# Nanobody variants against a bacterial BolA family transcriptional regulator

Target, a BolA family transcriptional regulator: MNNYLNEIKKKISNKFDTEEVTIIDNSHKHQNHKTFKNNSYHLELRIKSDYLNGLPRIDAQKEIYKLLQEDLKSKIHALKITII

Starting nanobody, numbered sequentially along the chain: QVKLEESGGGSVQAGGSLRLSCAASGHISDDYIMGWFRQVPGKEREGVARITSDDGNTWYADSVRDRFTISQDNAKNTVYLQMNSLKLEDTAIYYCTLLPLWITPSGVPEEVWGQGTQVTVSS

All structures here are computer models, and their effects on binding were predicted rather than measured.

## L99F

With L99F installed, the nanobody was predicted to be a poorer binder than its parent, the starting design. L99, in CDR3, had rested against the target's helical residues R57, I58 and Q61. The variant could not be placed reliably on the target, perhaps because a rigid ring fitted this surface less well than leucine. L99 stayed.

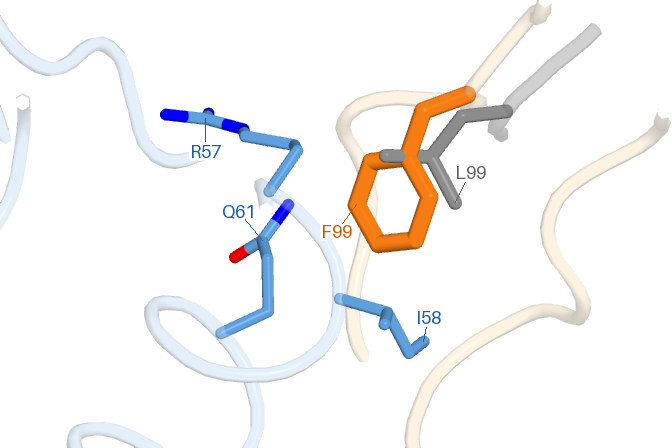
L99F beside target R57, I58 and Q61, with the old side chain in gray, the new one in orange and target residues in blue. In every panel, a dashed line is a polar contact in that particular model; the description keeps to bonds found in a majority of the models.

## D54Y

Grafting D54Y onto the parent left its predicted grip about unchanged. In CDR2, D54 had formed a salt bridge with target K80, whereas tyrosine hydrogen-bonded to T82 on the same strand. One polar interaction may have offset the loss of the other. The substitution was not adopted.

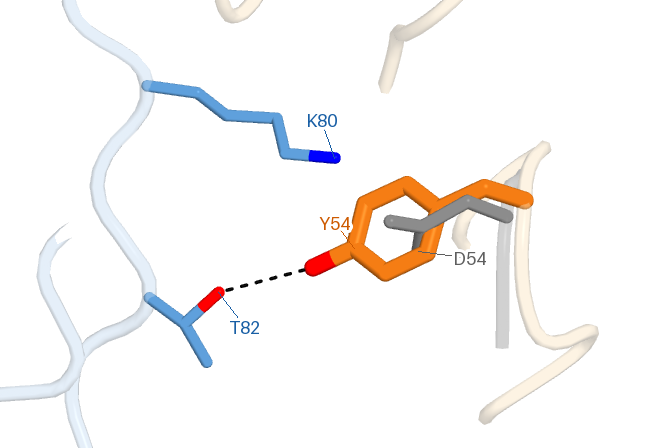
D54Y with target K80 and T82.

## V108T

Relative to the parent, V108T was expected to bind worse. V108 of CDR3 had packed against Q61, K62 and Y65 along a target helix, and the variant had no dependable pose. Threonine is shaped like valine but trades a methyl for a hydroxyl, which suggests that this spot favored a nonpolar group. Valine was retained.

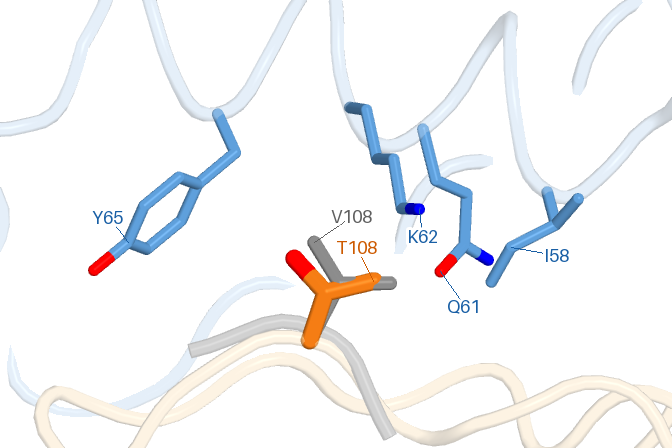
V108T with target I58, Q61, K62 and Y65.

## I103V

I103V lowered the predicted affinity and was dropped. I103 of CDR3 had bridged a target helix and strand, touching Q61, Y65, L79 and I81 while its backbone hydrogen-bonded to that of L79. The variant's placement was uncertain. Valine is one carbon shorter and probably filled this largely hydrophobic site less completely.

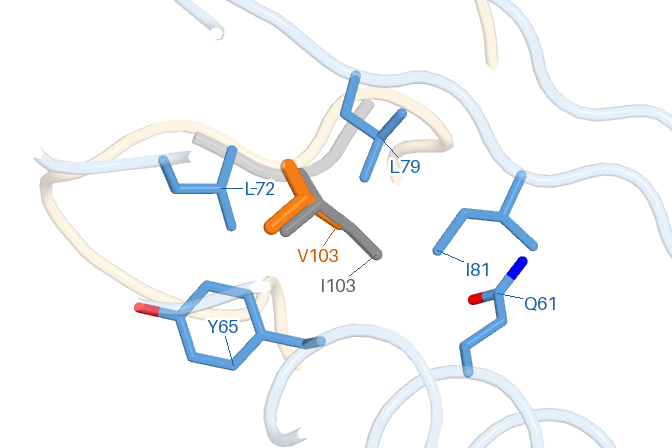
I103V with target Q61, Y65, L72, L79 and I81.

## P105A

P105A improved the computed affinity and became the new parent. Like proline, alanine at this CDR3 position hydrogen-bonded through its backbone to target Y65 and lay against L72. The difference appeared next door, where binder T104 gained contact with target A78. Removing the proline ring may have let the loop settle closer to the strand.

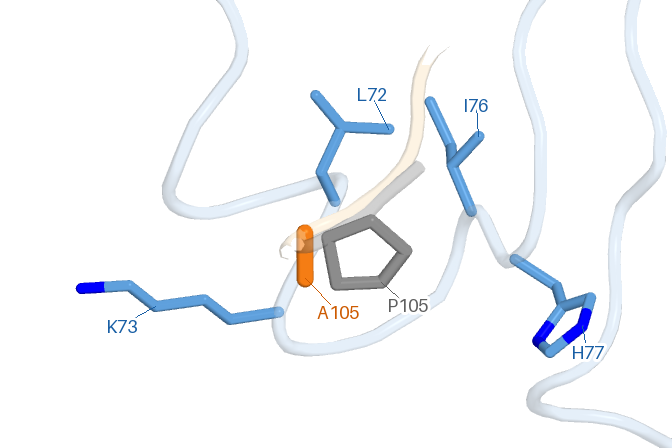
P105A with target L72, K73, I76 and H77.

## D31E + A105L

With D31E + A105L installed, the nanobody was a far poorer binder in the model. D31 of CDR1 had leaned on target K80 and formed a salt bridge with it, while A105 had engaged target Y65 and L72. No reliable complex emerged. Both substitutions lengthened a side chain at an existing contact, so either might have caused crowding. Neither was kept.

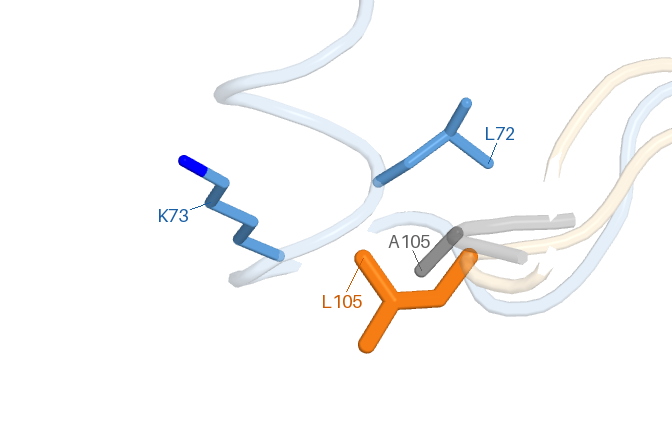
A105L with target L72 and K73.

## V108Y

Grafting V108Y onto the parent greatly loosened its predicted grip. Valine had sat against target Q61, K62 and Y65, but the tyrosine variant found no convincing pose. The large ring was probably hard to accommodate against that helix, and the parent stood.

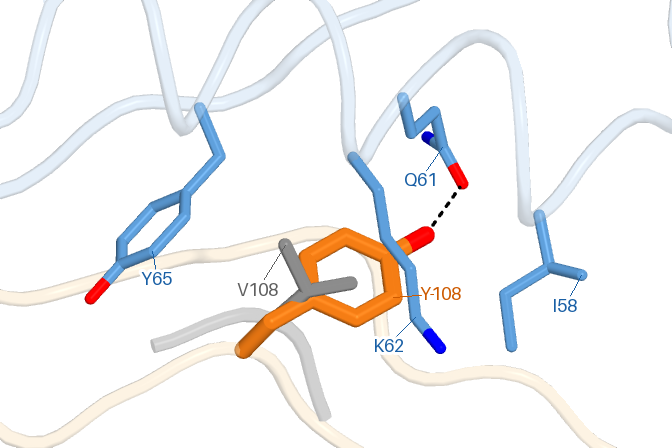
V108Y with target I58, Q61, K62 and Y65.

## P109T

Relative to the parent, P109T was expected to bind about the same. Proline and threonine each only grazed target I58, although the neighboring binder residue V108 gained contact with I58 in the variant. This CDR3 position seemed peripheral to the interface, and P109 stayed.

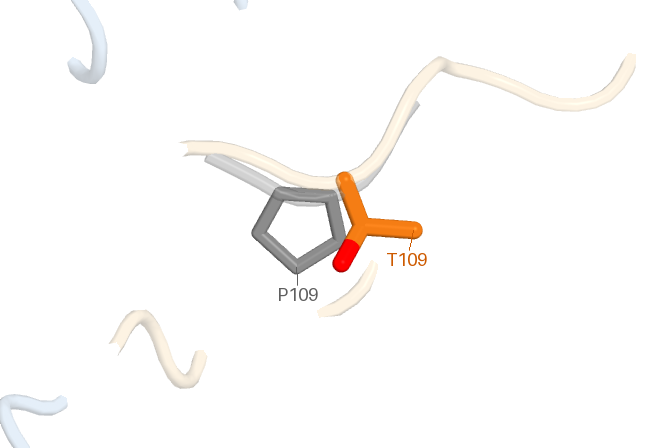
P109T, with no target residue near enough to be drawn.

## D54Q + V108I

D54Q + V108I sharply lowered the computed affinity and was discarded. D54 had paired with target K80 while lying near the like-charged E44, and V108 had rested on target Q61, K62 and Y65. The variant could not be positioned with confidence. The earlier tolerance of D54Y and sensitivity of position 108 cast suspicion on the larger isoleucine, but neither substitution was tested alone.

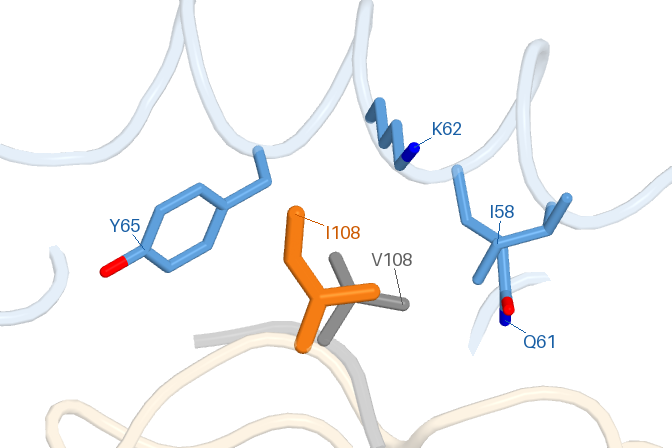
V108I with target I58, Q61, K62 and Y65.

## S106E

S106E greatly improved the predicted affinity and was carried forward. Neither serine nor glutamate at this CDR3 position made lasting contact with the target. Elsewhere, binder R50 gained hydrogen bonds to target N53, including its backbone, and binder A105 lost contact with target L72. The added negative charge may have complemented this lysine-rich target, but local contacts did not explain the size of the gain.

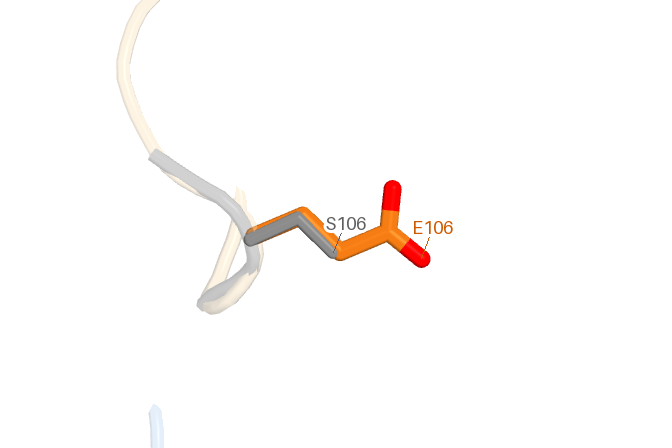
S106E, with no target residue close enough to be shown.

## D31N + I33T

With D31N + I33T installed in CDR1, the nanobody was predicted to be a much weaker binder. Asparagine still touched target K80, but a hydrogen bond replaced the salt bridge. I33 had packed against target R57, whereas the smaller, polar threonine held no stable contact.

Binder R50 also lost its bonds to target N53. Renewed contact between binder A105 and target L72, and separation of binder D54 from target E44, did not compensate. Either substitution could have driven the loss, and both were dropped.

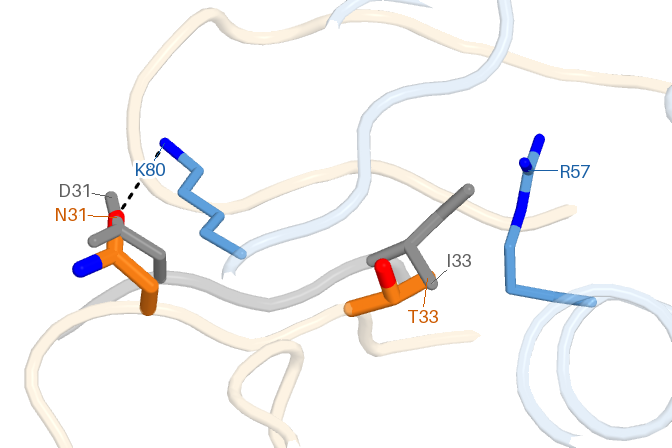
D31N + I33T with target R57 and K80.

## W59Q

Grafting W59Q onto the parent severely loosened its modelled grip. W59 of CDR2 had only brushed target N53, and glutamine brushed N53 and R57. However, binder R50 lost its hydrogen bonds to N53, and binder L101 lost its backbone pairing with target I81. New contacts from binder I103 to target Q61 and from binder A105 to target L72 did not make up for this. The tryptophan may have supported the surrounding binder structure, and it was retained.

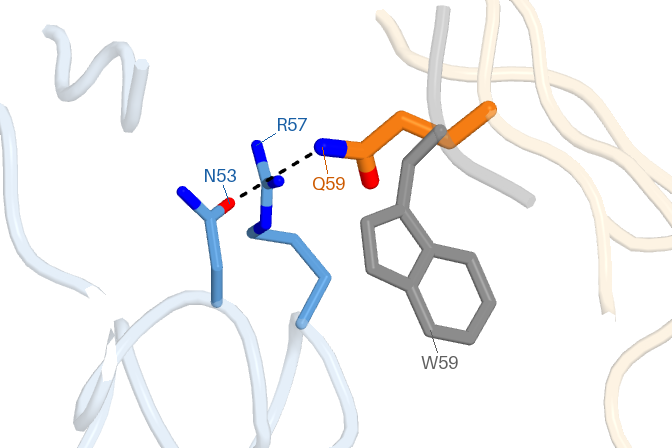
W59Q with target N53 and R57.

## N57I + P100G

Relative to the parent, N57I + P100G was expected to bind better, and the pair was carried forward. In CDR2, N57 had lightly touched target I83 and I84, and isoleucine extended that light contact to R46 and T82. In CDR3, glycine preserved proline's backbone hydrogen bond to target Q61. A more hydrophobic side chain beside the strands or a more flexible loop could have helped, but their contributions were not separated.

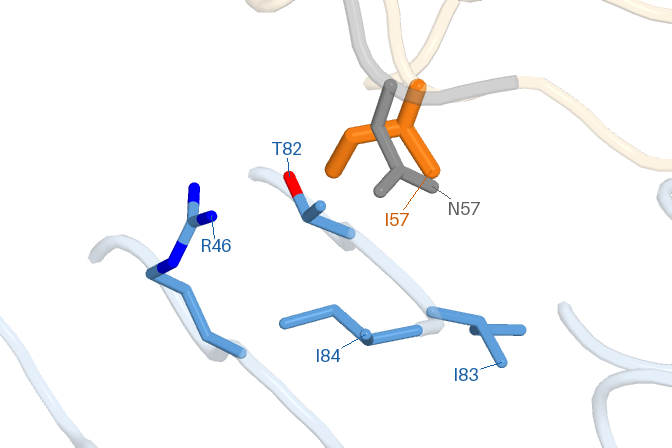
N57I with target R46, T82, I83 and I84.

## I57A

I57A sharply lowered the predicted affinity. Isoleucine had skimmed target R46, T82, I83 and I84, while alanine made no persistent contact. A side chain long enough to reach these strands apparently mattered, although this did not establish how much of the preceding gain came from N57I. The parent kept its isoleucine.

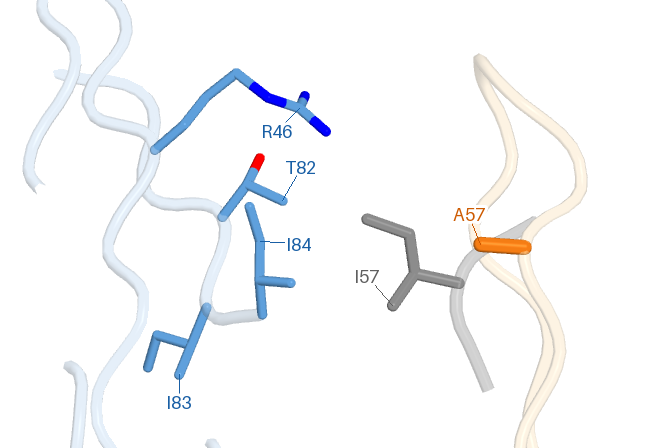
I57A with target R46, T82, I83 and I84.

## V108Y on the updated parent

V108Y weakened the computed affinity of this parent too, and was again left out. This time the contacts could be compared: tyrosine kept target K62 and Y65 but exchanged Q61 for I58, and binder A105 lost contact with target K73. The ring may have displaced the loop, consistent with a site suited to a compact, nonpolar residue.

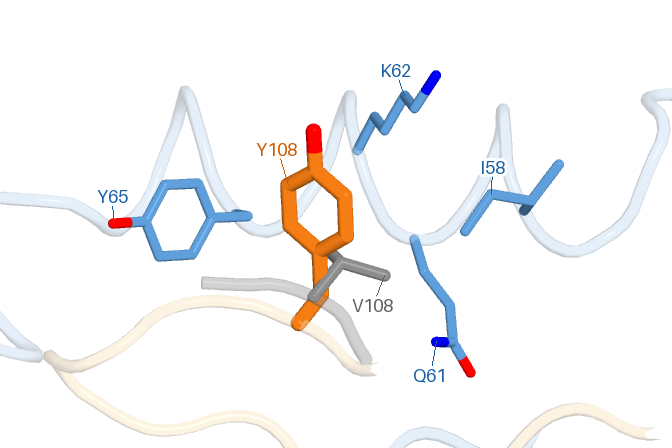
V108Y with target I58, Q61, K62 and Y65.

## L99Y + W102D

With L99Y + W102D installed in CDR3, the nanobody was predicted to be a far poorer binder. Of leucine's target partners R57, I58 and Q61, tyrosine kept only R57. W102 had covered target A78, L79 and K80, whereas aspartate made no sustained contact.

The pose also shifted. Binder framework residue F37 met target L55 and P56, and binder G47 formed a backbone hydrogen bond with target G54. Binder D31 and I33 lost their packing against target K80 and R57, respectively, and binder R50 moved away from the like-charged R57. Losing the tryptophan's broad surface was a plausible cause, but a ring at position 99 had also fared poorly alone. Neither substitution was kept.

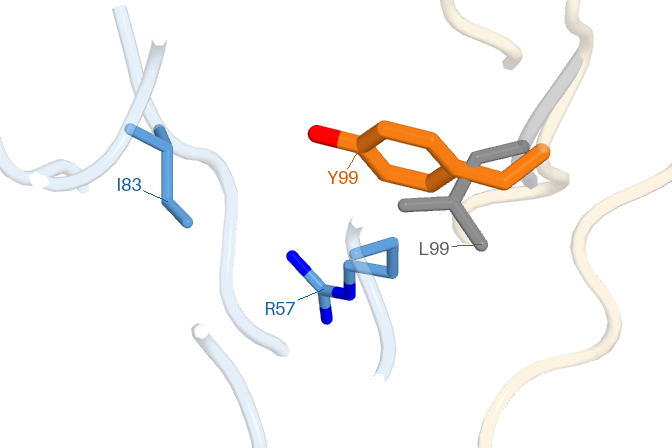
L99Y with target R57 and I83, the old binder overlaid on the new pose.

## I103R

Grafting I103R onto the parent greatly loosened its predicted grip, so it was not adopted. Arginine kept the backbone hydrogen bond to target L79 and the contacts with Y65 and L72, but lost isoleucine's packing against L79 and I81. Binder A105 let go of target Y65 and K73, and binder V108 of target Q61. Added contacts from binder R50 to target R57 and from binder W102 to target L43 and E44 fell short. A long, charged side chain probably suited this hydrophobic site poorly.

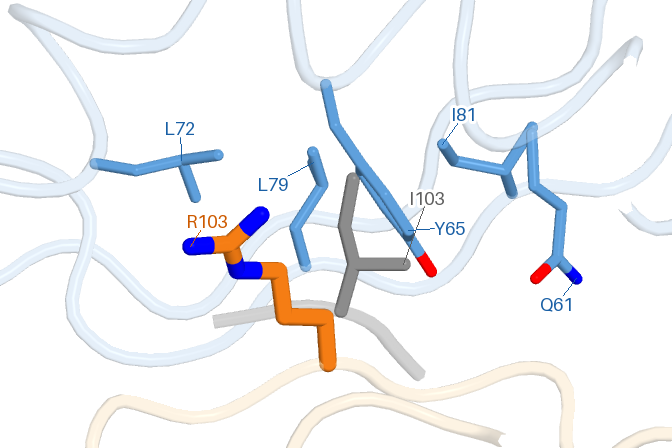
I103R with target Q61, Y65, L72, L79 and I81.

## Final design

The best design carried N57I + P100G + P105A + S106E. It had a confidently modelled interface and was predicted to bind far better than the starting nanobody.

Final sequence: QVKLEESGGGSVQAGGSLRLSCAASGHISDDYIMGWFRQVPGKEREGVARITSDDGITWYADSVRDRFTISQDNAKNTVYLQMNSLKLEDTAIYYCTLLGLWITAEGVPEEVWGQGTQVTVSS

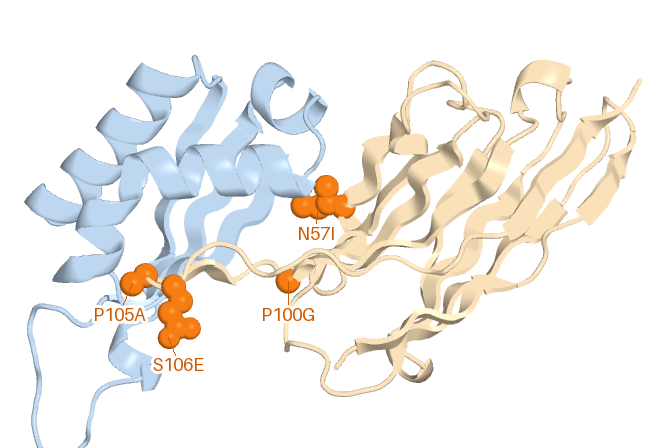
The final complex, with the target in pale blue, the binder in pale orange and side chains that differ from the start as orange spheres.

## What the predictions favored

CDR3 carried most of the interface. The backbones of binder L101 and I103 paired with target I81 and L79, and W102 covered the strand from A78 to K80. The predictions favored isoleucine at binder position 103, among target Y65, L72, L79 and I81. Against the target helix spanning R57 to Y65, they favored aliphatic residues: leucine at binder position 99 and valine at 108.

Around this core, the preferred design had alanine at 105, glutamate at 106, and isoleucine at 57 together with glycine at 100. It retained W59, R50 for hydrogen bonding to target N53, I33 against target R57, and the acidic D31 beside target K80. Binder D54 and D55 formed salt bridges with target K80 and R46, respectively, although tyrosine was tolerated at 54, as was threonine at 109.

The predictions disfavored aromatic rings at 99 and 108, a polar residue at 108, a shorter or positively charged one at 103, alanine at 57 and glutamine at 59. Changes to D31, I33 and W102 also fared poorly, though only in combinations that left their individual effects uncertain.